# Pairing a minibinder with a strand of a DUF4177 protein

An exposed β-strand poses a particular chemical problem. Its backbone offers hydrogen bonds to a partner strand, but water already satisfies those groups, so a binder must also fit the side chains around it. The target here, a bacterial DUF4177 domain-containing protein, presents such a strand beside a helix, with a mixture of aromatic, aliphatic and polar residues.

Target sequence: MKWEYCTLEWLWNSSQIKINYPSGNEKLSQGSYNEIVNTLNELGAEGWESVNCVSGGNWLFWTLKRGF

The starting design is a 94-residue minibinder: SPRLRSVEFVLPEDEGGGYGVRLTATVDDDTRDVLVTSNFESRGAPPEAAIRALRKMVRRVERAIESSDALLAQALRLLVFQLRVQISMKKARQ

Backbone model:
């Protein structure tokens, strides 16, 4: 079984949602804290599964994996 | 008394129907900072088993909030948020 990983980061100060793909490509979007669930569910539809989340008071960082 | 306080919640895979959950919340009473971490592990658990395990963990964390001061409760509410996001992702996979 081969695994690949991506990350999703949300930064309060910039209202940025940043996704880093295993290809090295980034996807940046603007969104409130409430858009995080929608973004994660879009990744879920592409086969990504969340394995870890770390957060402080106003920032979040997800690690996701999928098989290929 | 130490300035860092940590609490951990663990549901091993064999108790979670093949779905494991480990949660940690740490608070710093001096800086008032919080840091929380959730880890999820699956050995082929079907989505409904993962959702049941995650809901069990939501209840455990929510009970801990009831006996927590404001700073720790803030951290624990972030864990509840992370758990509910994970539930939403599992429901989307059904």
């Amino acid at each position: 079984m081969k695994w690949e990983y991506c990350t999703l980061e949300w930064l309060w100060n910039s209202s940025q949602i940043k996704i880093n793909y295993p290809s090295g490509n980034e996807k940046l979007s603007q969104g409130s804290y409430n858009e995080i669930v929608n973004t994660l569910n879009e990744l879920g539809a592409e086969g990504w599964e969340s394995v870890n989340c770390v957060s402080g008071g106003n920032w979040l960082f997800w690690t996701l994996k999928r098989g290929f | 008394s130490p300035r860092l306080r940590s609490v951990e919640f663990v549901l091993p895979e064999d108790e979670g129907g093949g779905y494991g959950v480990r949660l940690t919340a740490t608070v710093d009473d001096d800086t008032r900072d919080v840091l929380v971490t959730s880890n999820f592990e699956s050995r082929g658990a079907p989505p409904e088993a993962a959702i049941r395990a995650l809901r069990k963990m939501v209840r455990r964390v929510e009970r801990a909030i009831e006996s927590s001061d404001a700073l720790l409760a803030q951290a624990l509410r972030l864990l509840v948020f992370q758990l509910r996001v994970q539930i939403s992702m599992k429901k989307a996979r059904q």

Every structure and binding outcome here comes from prediction, and none from measurement. Each round makes substitutions in the reference, meaning the best design so far. At the start, the binder's third strand pairs with target Val51, Cys53 and Ser55, while its second helix lies against the neighbouring surface.

## The paired strand and the helix beside it

Round 1. Should Leu35→Phe, Val36→Ser and Val85→Ile be made, recognition of the target is predicted to deteriorate sharply. In the reference, binder Leu35 rests on target Trp59, Val36 on target Ser55, and Val85 on target Trp62. The variant cannot be placed reliably on the target, so there are no new contacts to show which substitution is responsible.

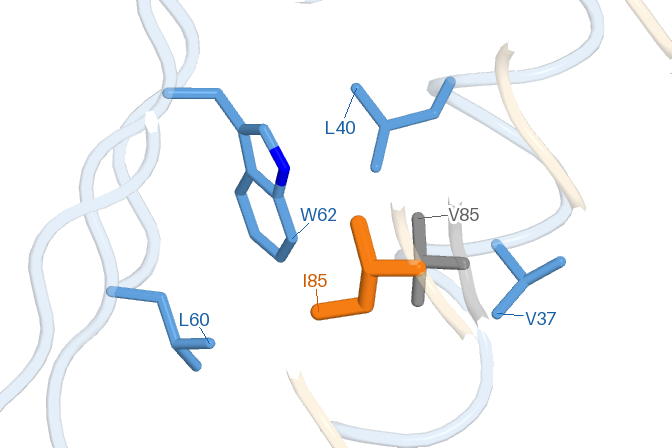
Val85→Ile laid onto the reference pose, with the old side chain gray, the new one orange, and target Val37, Leu40, Leu60 and Trp62 blue. Dashes in these pictures mark polar contacts in a single prediction; the text follows the consensus of the predictions, so the two can differ.

Round 2. If Leu35→Ala, Thr37→Val and Asn39→Glu are made, the binder is expected to bind far worse. Binder Val37 gains packing against target Val54, but Ala35 no longer reaches target Trp59, and Glu39 loses the hydrogen bond that asparagine made to target Asn52. The losses plausibly outweigh the gain, though their shares cannot be separated.

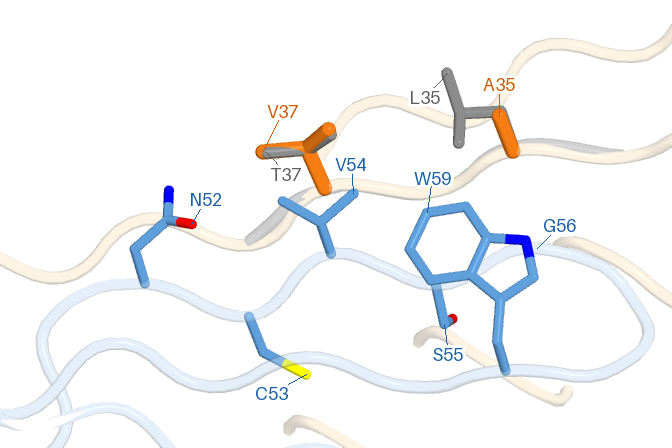
Thr37→Val and Leu35→Ala beside target Asn52, Val54 and Trp59.

Round 3. When Leu35→Phe, Val36→Ser and Gln82→Ile are modeled, the complex is greatly destabilized. Binder Gln82 originally lies against target Cys53, but no dependable arrangement emerges for the variant. The two strand substitutions shared with round 1 fall under suspicion, although neither is tested alone.

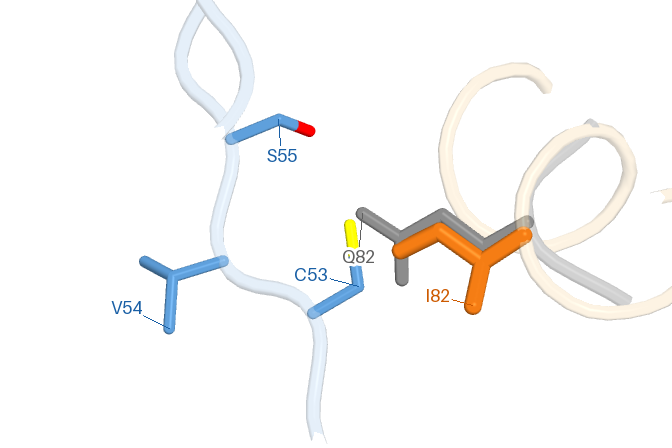
Gln82→Ile laid onto the reference pose near target Cys53, Val54 and Ser55.

Round 4. The binder bearing Leu35→Tyr, Gln86→Glu and Ala92→Leu is predicted to underperform the reference by a wide margin. Binder Tyr35 only grazes target Trp59, suggesting that a flat ring fits poorly where branched leucine sat. Binder Glu86 keeps a hydrogen bond to target Ser50 and adds one to Trp62, but gives up glutamine's packing on Ser50 and its bond to that backbone. Binder Leu92 settles against target Asn41, so new contacts alone are no guarantee of improvement.

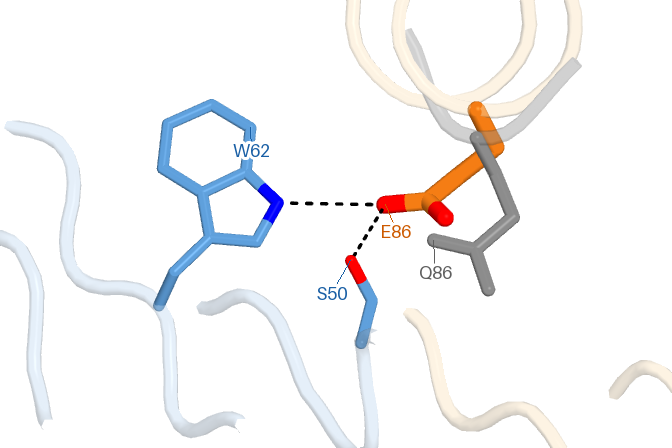
Gln86→Glu with target Ser50 and Trp62.

Round 5. After Val36→Asn alone, predicted binding deteriorates. The backbone hydrogen bond to target Ser55 survives, but the packing against that residue disappears. Valine branches close to the backbone and favors strands, whereas asparagine is polar and a poorer strand former, and either difference could contribute.

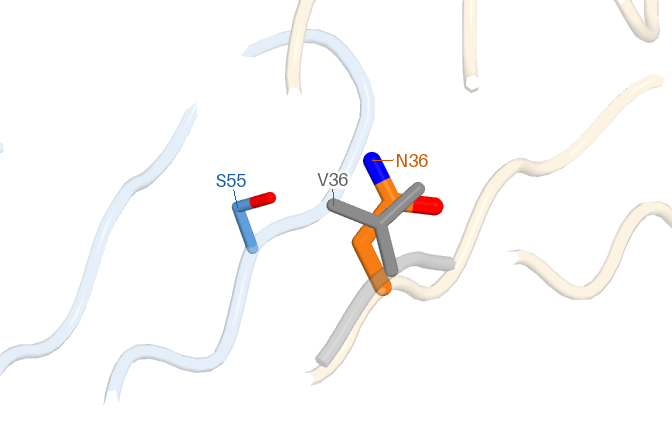
Val36→Asn opposite target Ser55.

Round 6. For the variant with Val36→Ser, Gln82→Ile and Gln86→Glu, the computed strength of binding stays about the same. Binder Ser36 keeps its backbone bond to target Ser55 but loses the packing. Meanwhile, binder Ile82 reaches target Leu60 as well as Cys53, and binder Glu86 bonds to target Ser50 and Trp62. Gains on the helix may offset a loss on the strand, and serine at 36 is evidently tolerable in this company. The starting design remains the reference.

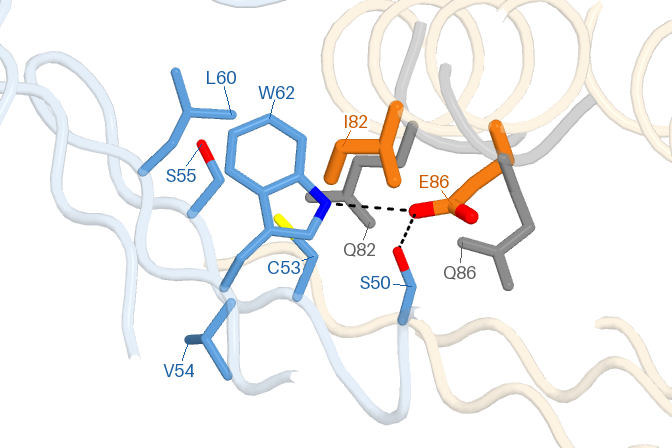
Gln82→Ile and Gln86→Glu among target Ser50, Cys53, Leu60 and Trp62.

## The middle of the strand and its surroundings

Round 7. Should Ser38→Ala be made, predicted recognition continues essentially unaltered. The hydrogen bonds from this position to target Asn52 and Cys53 use the binder's backbone, and alanine preserves them. The serine hydroxyl therefore seems dispensable, but the substitution is not carried forward.

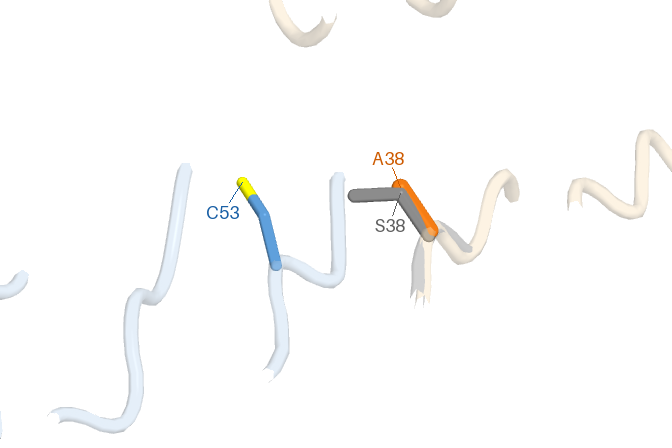
Ser38→Ala opposite target Cys53.

Round 8. If Thr37→Glu, Leu78→Met and Gln86→Glu are made, the binder is predicted to bind better. Where threonine hardly met the target, binder Glu37 hydrogen-bonds to target Asn52 and lies against Val54. Glutamate suits such a spot, with a nonpolar stem and a tip that accepts hydrogen bonds. The flexible binder Met78 turns a glancing approach into packing on target Ser55 and Gly56, and binder Glu86 again bonds to target Ser50 and Trp62.

No single substitution can take the credit, and all three enter the new reference.

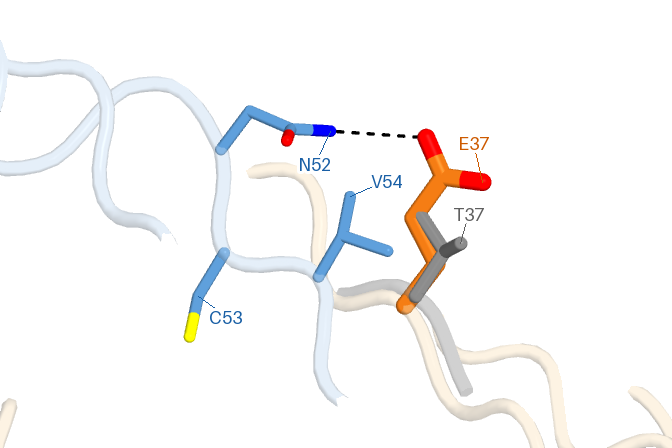
Thr37→Glu with target Asn52, Cys53 and Val54.

Round 9. When Phe40→His, Met78→Phe and Ser88→His are modeled, the complex is strongly destabilized. Binder His40 keeps the backbone bond to target Val51, while its packing shifts from Ser50 to Val51. Binder Phe78 leaves target Ser55 and Gly56 for Gly57, and binder His88 still bonds to target Asn41. Binder Ala92 and Arg93 lose their packing on target Asn41 and Gly44, so the bulkier helix residues may disturb how that helix sits.

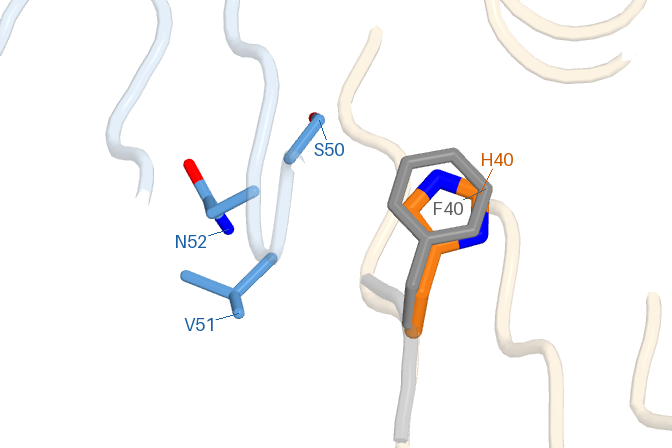
Phe40→His beside target Ser50, Val51 and Asn52.

Round 10. The binder bearing Leu35→Phe, Val36→Ala and Glu37→Asp falls far short of the reference in the prediction. No trustworthy complex results, so any explanation rests on the old contacts. Alanine offers target Ser55 less surface, aspartate may be too short to engage both target Asn52 and Val54, and phenylalanine again replaces the leucine that meets target Trp59.

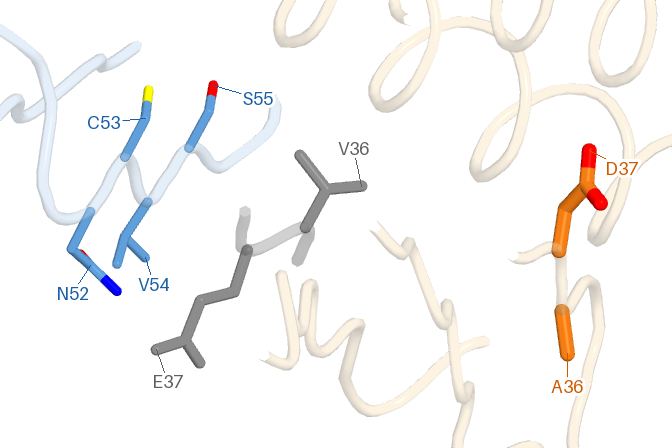
Val36→Ala and Glu37→Asp laid onto the reference pose along target Asn52 to Ser55.

## The helix face and its flanks

Round 11. After Pro46→Thr, Ser88→Glu and Met89→Val, predicted binding improves. Binder position 46 lies in a loop and makes no lasting target contact in either form. Binder Glu88 gives up serine's hydrogen bond to target Asn41, while the smaller Val89 retains contact with target Leu40. Elsewhere, binder Leu35 gains target Val54 and binder Phe81 gains target Leu60, but binder Val85 loses target Leu40 and Trp62.

These mixed changes do not clearly explain the improvement. All three substitutions are carried forward.

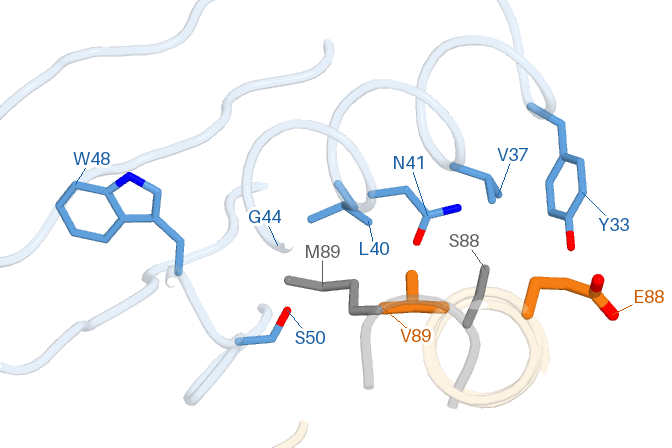
Met89→Val and Ser88→Glu facing target Tyr33, Val37, Leu40 and Asn41.

Round 12. For the variant with Leu35→Glu, Glu88→Ser and Ala92→Val, the expected strength of binding shrinks drastically. The model finds no convincing placement for it. Binder positions 88 and 92 only brush the target in the reference, and serine at 88 served in earlier references. The likeliest culprit is thus the charge at 35, where leucine lay against target Val54 and Trp59.

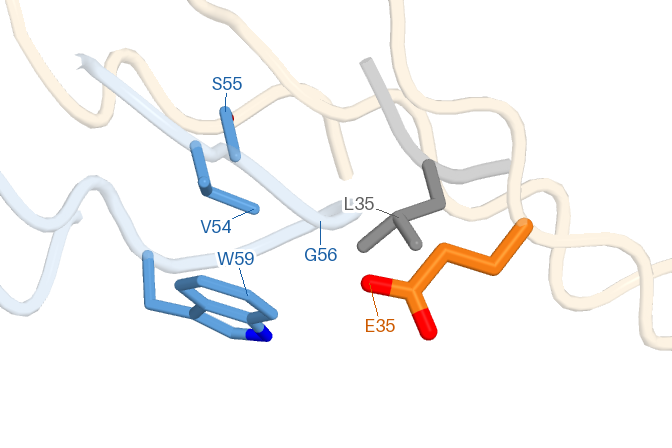
Leu35→Glu laid onto the reference pose near target Val54 and Trp59.

Round 13. Should Val85→Ile be made alone, recognition is predicted to improve. Binder Val85 touches target Tyr33, and isoleucine keeps that contact while also reaching Trp62. Its extra carbon probably fills space between the aromatic side chains, and Ile85 joins the reference. The same substitution was part of round 1, whose poor result may reflect its companions or the different background.

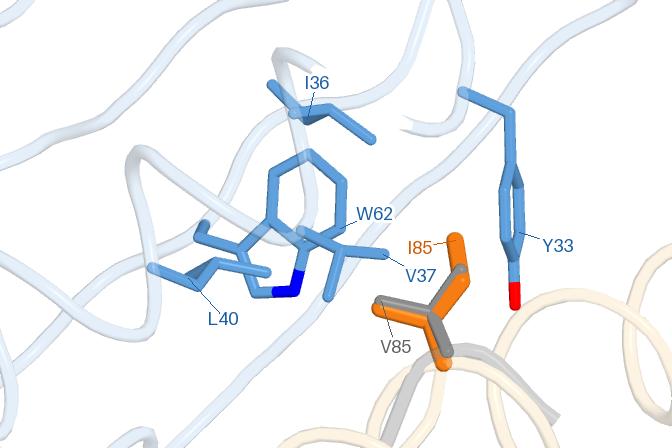
Val85→Ile among target Tyr33, Val37, Leu40 and Trp62.

Round 14. If Val36→Leu, Phe81→His and Glu86→Gln are made, the binder is expected to bind much worse. Its position on the target becomes uncertain. In the reference, binder Phe81 nestles among target Trp10, Trp12, Tyr33 and Leu60, a largely nonpolar cluster that probably suits the smaller, more polar histidine poorly. The other substitutions, at contacts with target Ser55 and Ser50, may also contribute.

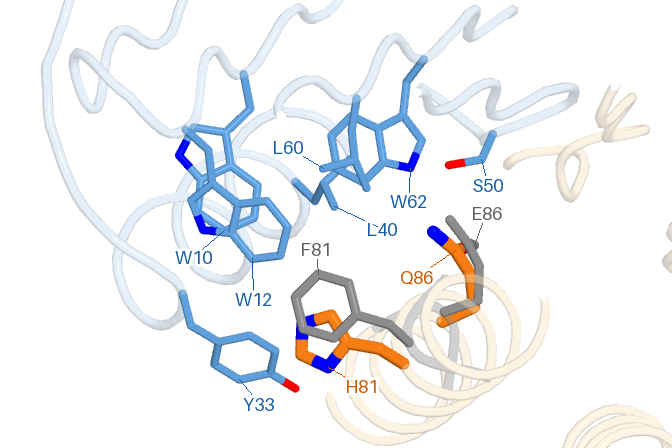
Phe81→His and Glu86→Gln laid onto the reference pose with target Trp10, Trp12, Tyr33, Ser50 and Leu60.

## Side chains along the strand

Round 15. When Ser38→Asp is modeled, the complex is severely destabilized. Binder Ser38 pairs through its backbone with target Cys53, and the variant yields no reliable structure of the complex. Since alanine was tolerated earlier, losing the hydroxyl is an unlikely cause. More probably, a larger, charged group cannot be accommodated so close to the paired backbones.

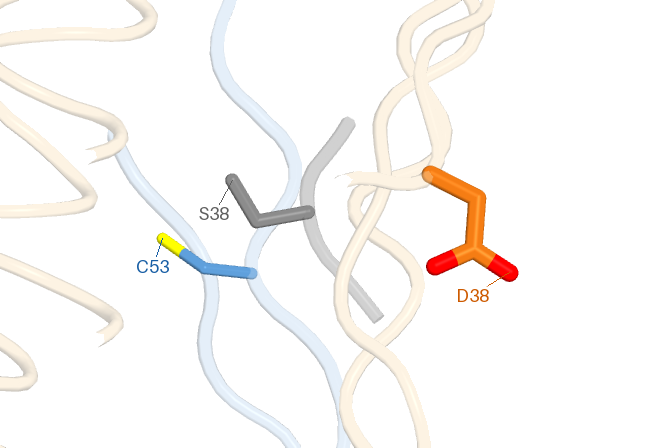
Ser38→Asp laid onto the reference pose opposite target Cys53.

Round 16. The binder bearing Leu35→Lys is predicted to underperform the reference. Lysine still lies against target Val54, presumably through its hydrocarbon stem, but loses target Trp59. This suggests that leucine's branched, nonpolar tip is the better partner for the tryptophan ring.

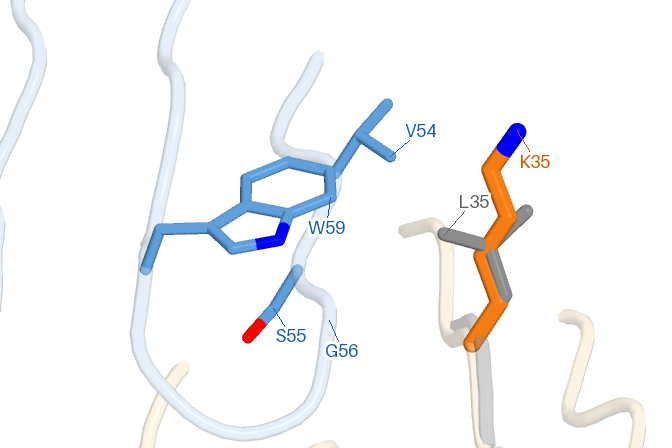
Leu35→Lys beside target Val54 and Trp59.

Round 17. After Phe40→Ile, computed binding remains comparable. Isoleucine preserves the backbone bond and packing with target Val51 but loses target Ser50. Elsewhere, binder Gln82 gains a hydrogen bond to target Ser55 and binder Arg93 a salt bridge with target Glu49, which may compensate. An aromatic ring appears unnecessary here, though the reference keeps Phe40.

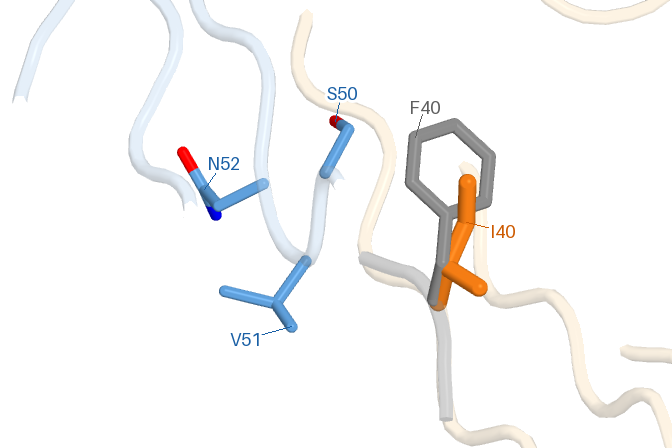
Phe40→Ile beside target Ser50, Val51 and Asn52.

Round 18. For the Leu35→Asn variant, the predicted strength of binding shrinks. Asparagine loses the packing on target Val54 and Trp59 and merely skims Ser55 and Gly56. It is branched much like leucine but polar, which supports the inference that this position needs nonpolar surface. Leu35 stays.

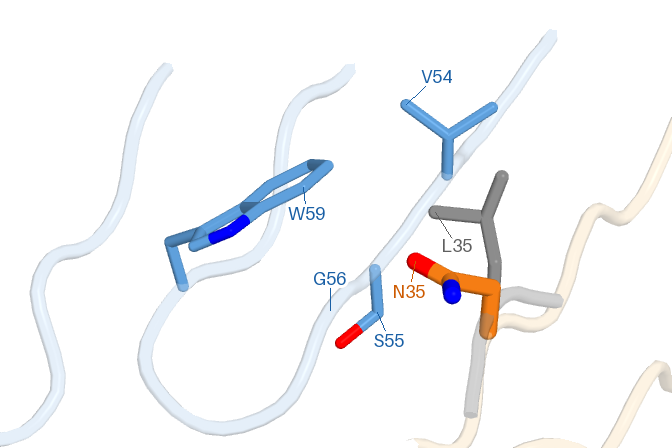
Leu35→Asn with target Val54, Ser55, Gly56 and Trp59.

## The whole interface

The best design overall is the reference established in round 13, which is predicted to bind far better than the start. It carries Thr37→Glu, Pro46→Thr, Leu78→Met, Val85→Ile, Gln86→Glu, Ser88→Glu and Met89→Val.

Final sequence: SPRLRSVEFVLPEDEGGGYGVRLTATVDDDTRDVLVESNFESRGATPEAAIRALRKMVRRVERAIESSDALLAQALRMLVFQLRIEIEVKKARQ

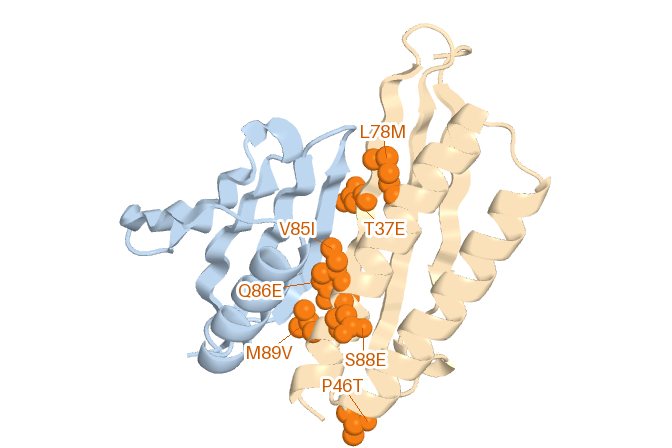
The final complex, with the target pale blue, the binder pale orange, and side chains that differ from the start as orange spheres.

The predictions favor a binder strand whose positions 36, 38 and 40 pair with the backbone of target Ser55, Cys53 and Val51. They prefer valine at 36, a small uncharged residue at 38, and either phenylalanine or isoleucine at 40. Leucine is favored at binder position 35, covering target Val54 and Trp59, while binder Glu37 and Asn39 supply hydrogen bonds to target Asn52.

On the binder's helix, the predictions favor phenylalanine at 81 in the target's aromatic cluster, and isoleucine at 85 spanning target Tyr33 and Trp62. Binder Met78 and Val89 extend the packing and Glu86 bonds to target Ser50, though each was adopted only as part of a group. Binder Lys90, never varied, forms a salt bridge with target Glu49.

The clearest things to avoid are aspartate at binder position 38, asparagine at 36, and polar or charged residues at 35. Alanine or aromatic rings at 35 and histidine at 81 also look unfavorable, but those predictions come only from combined substitutions.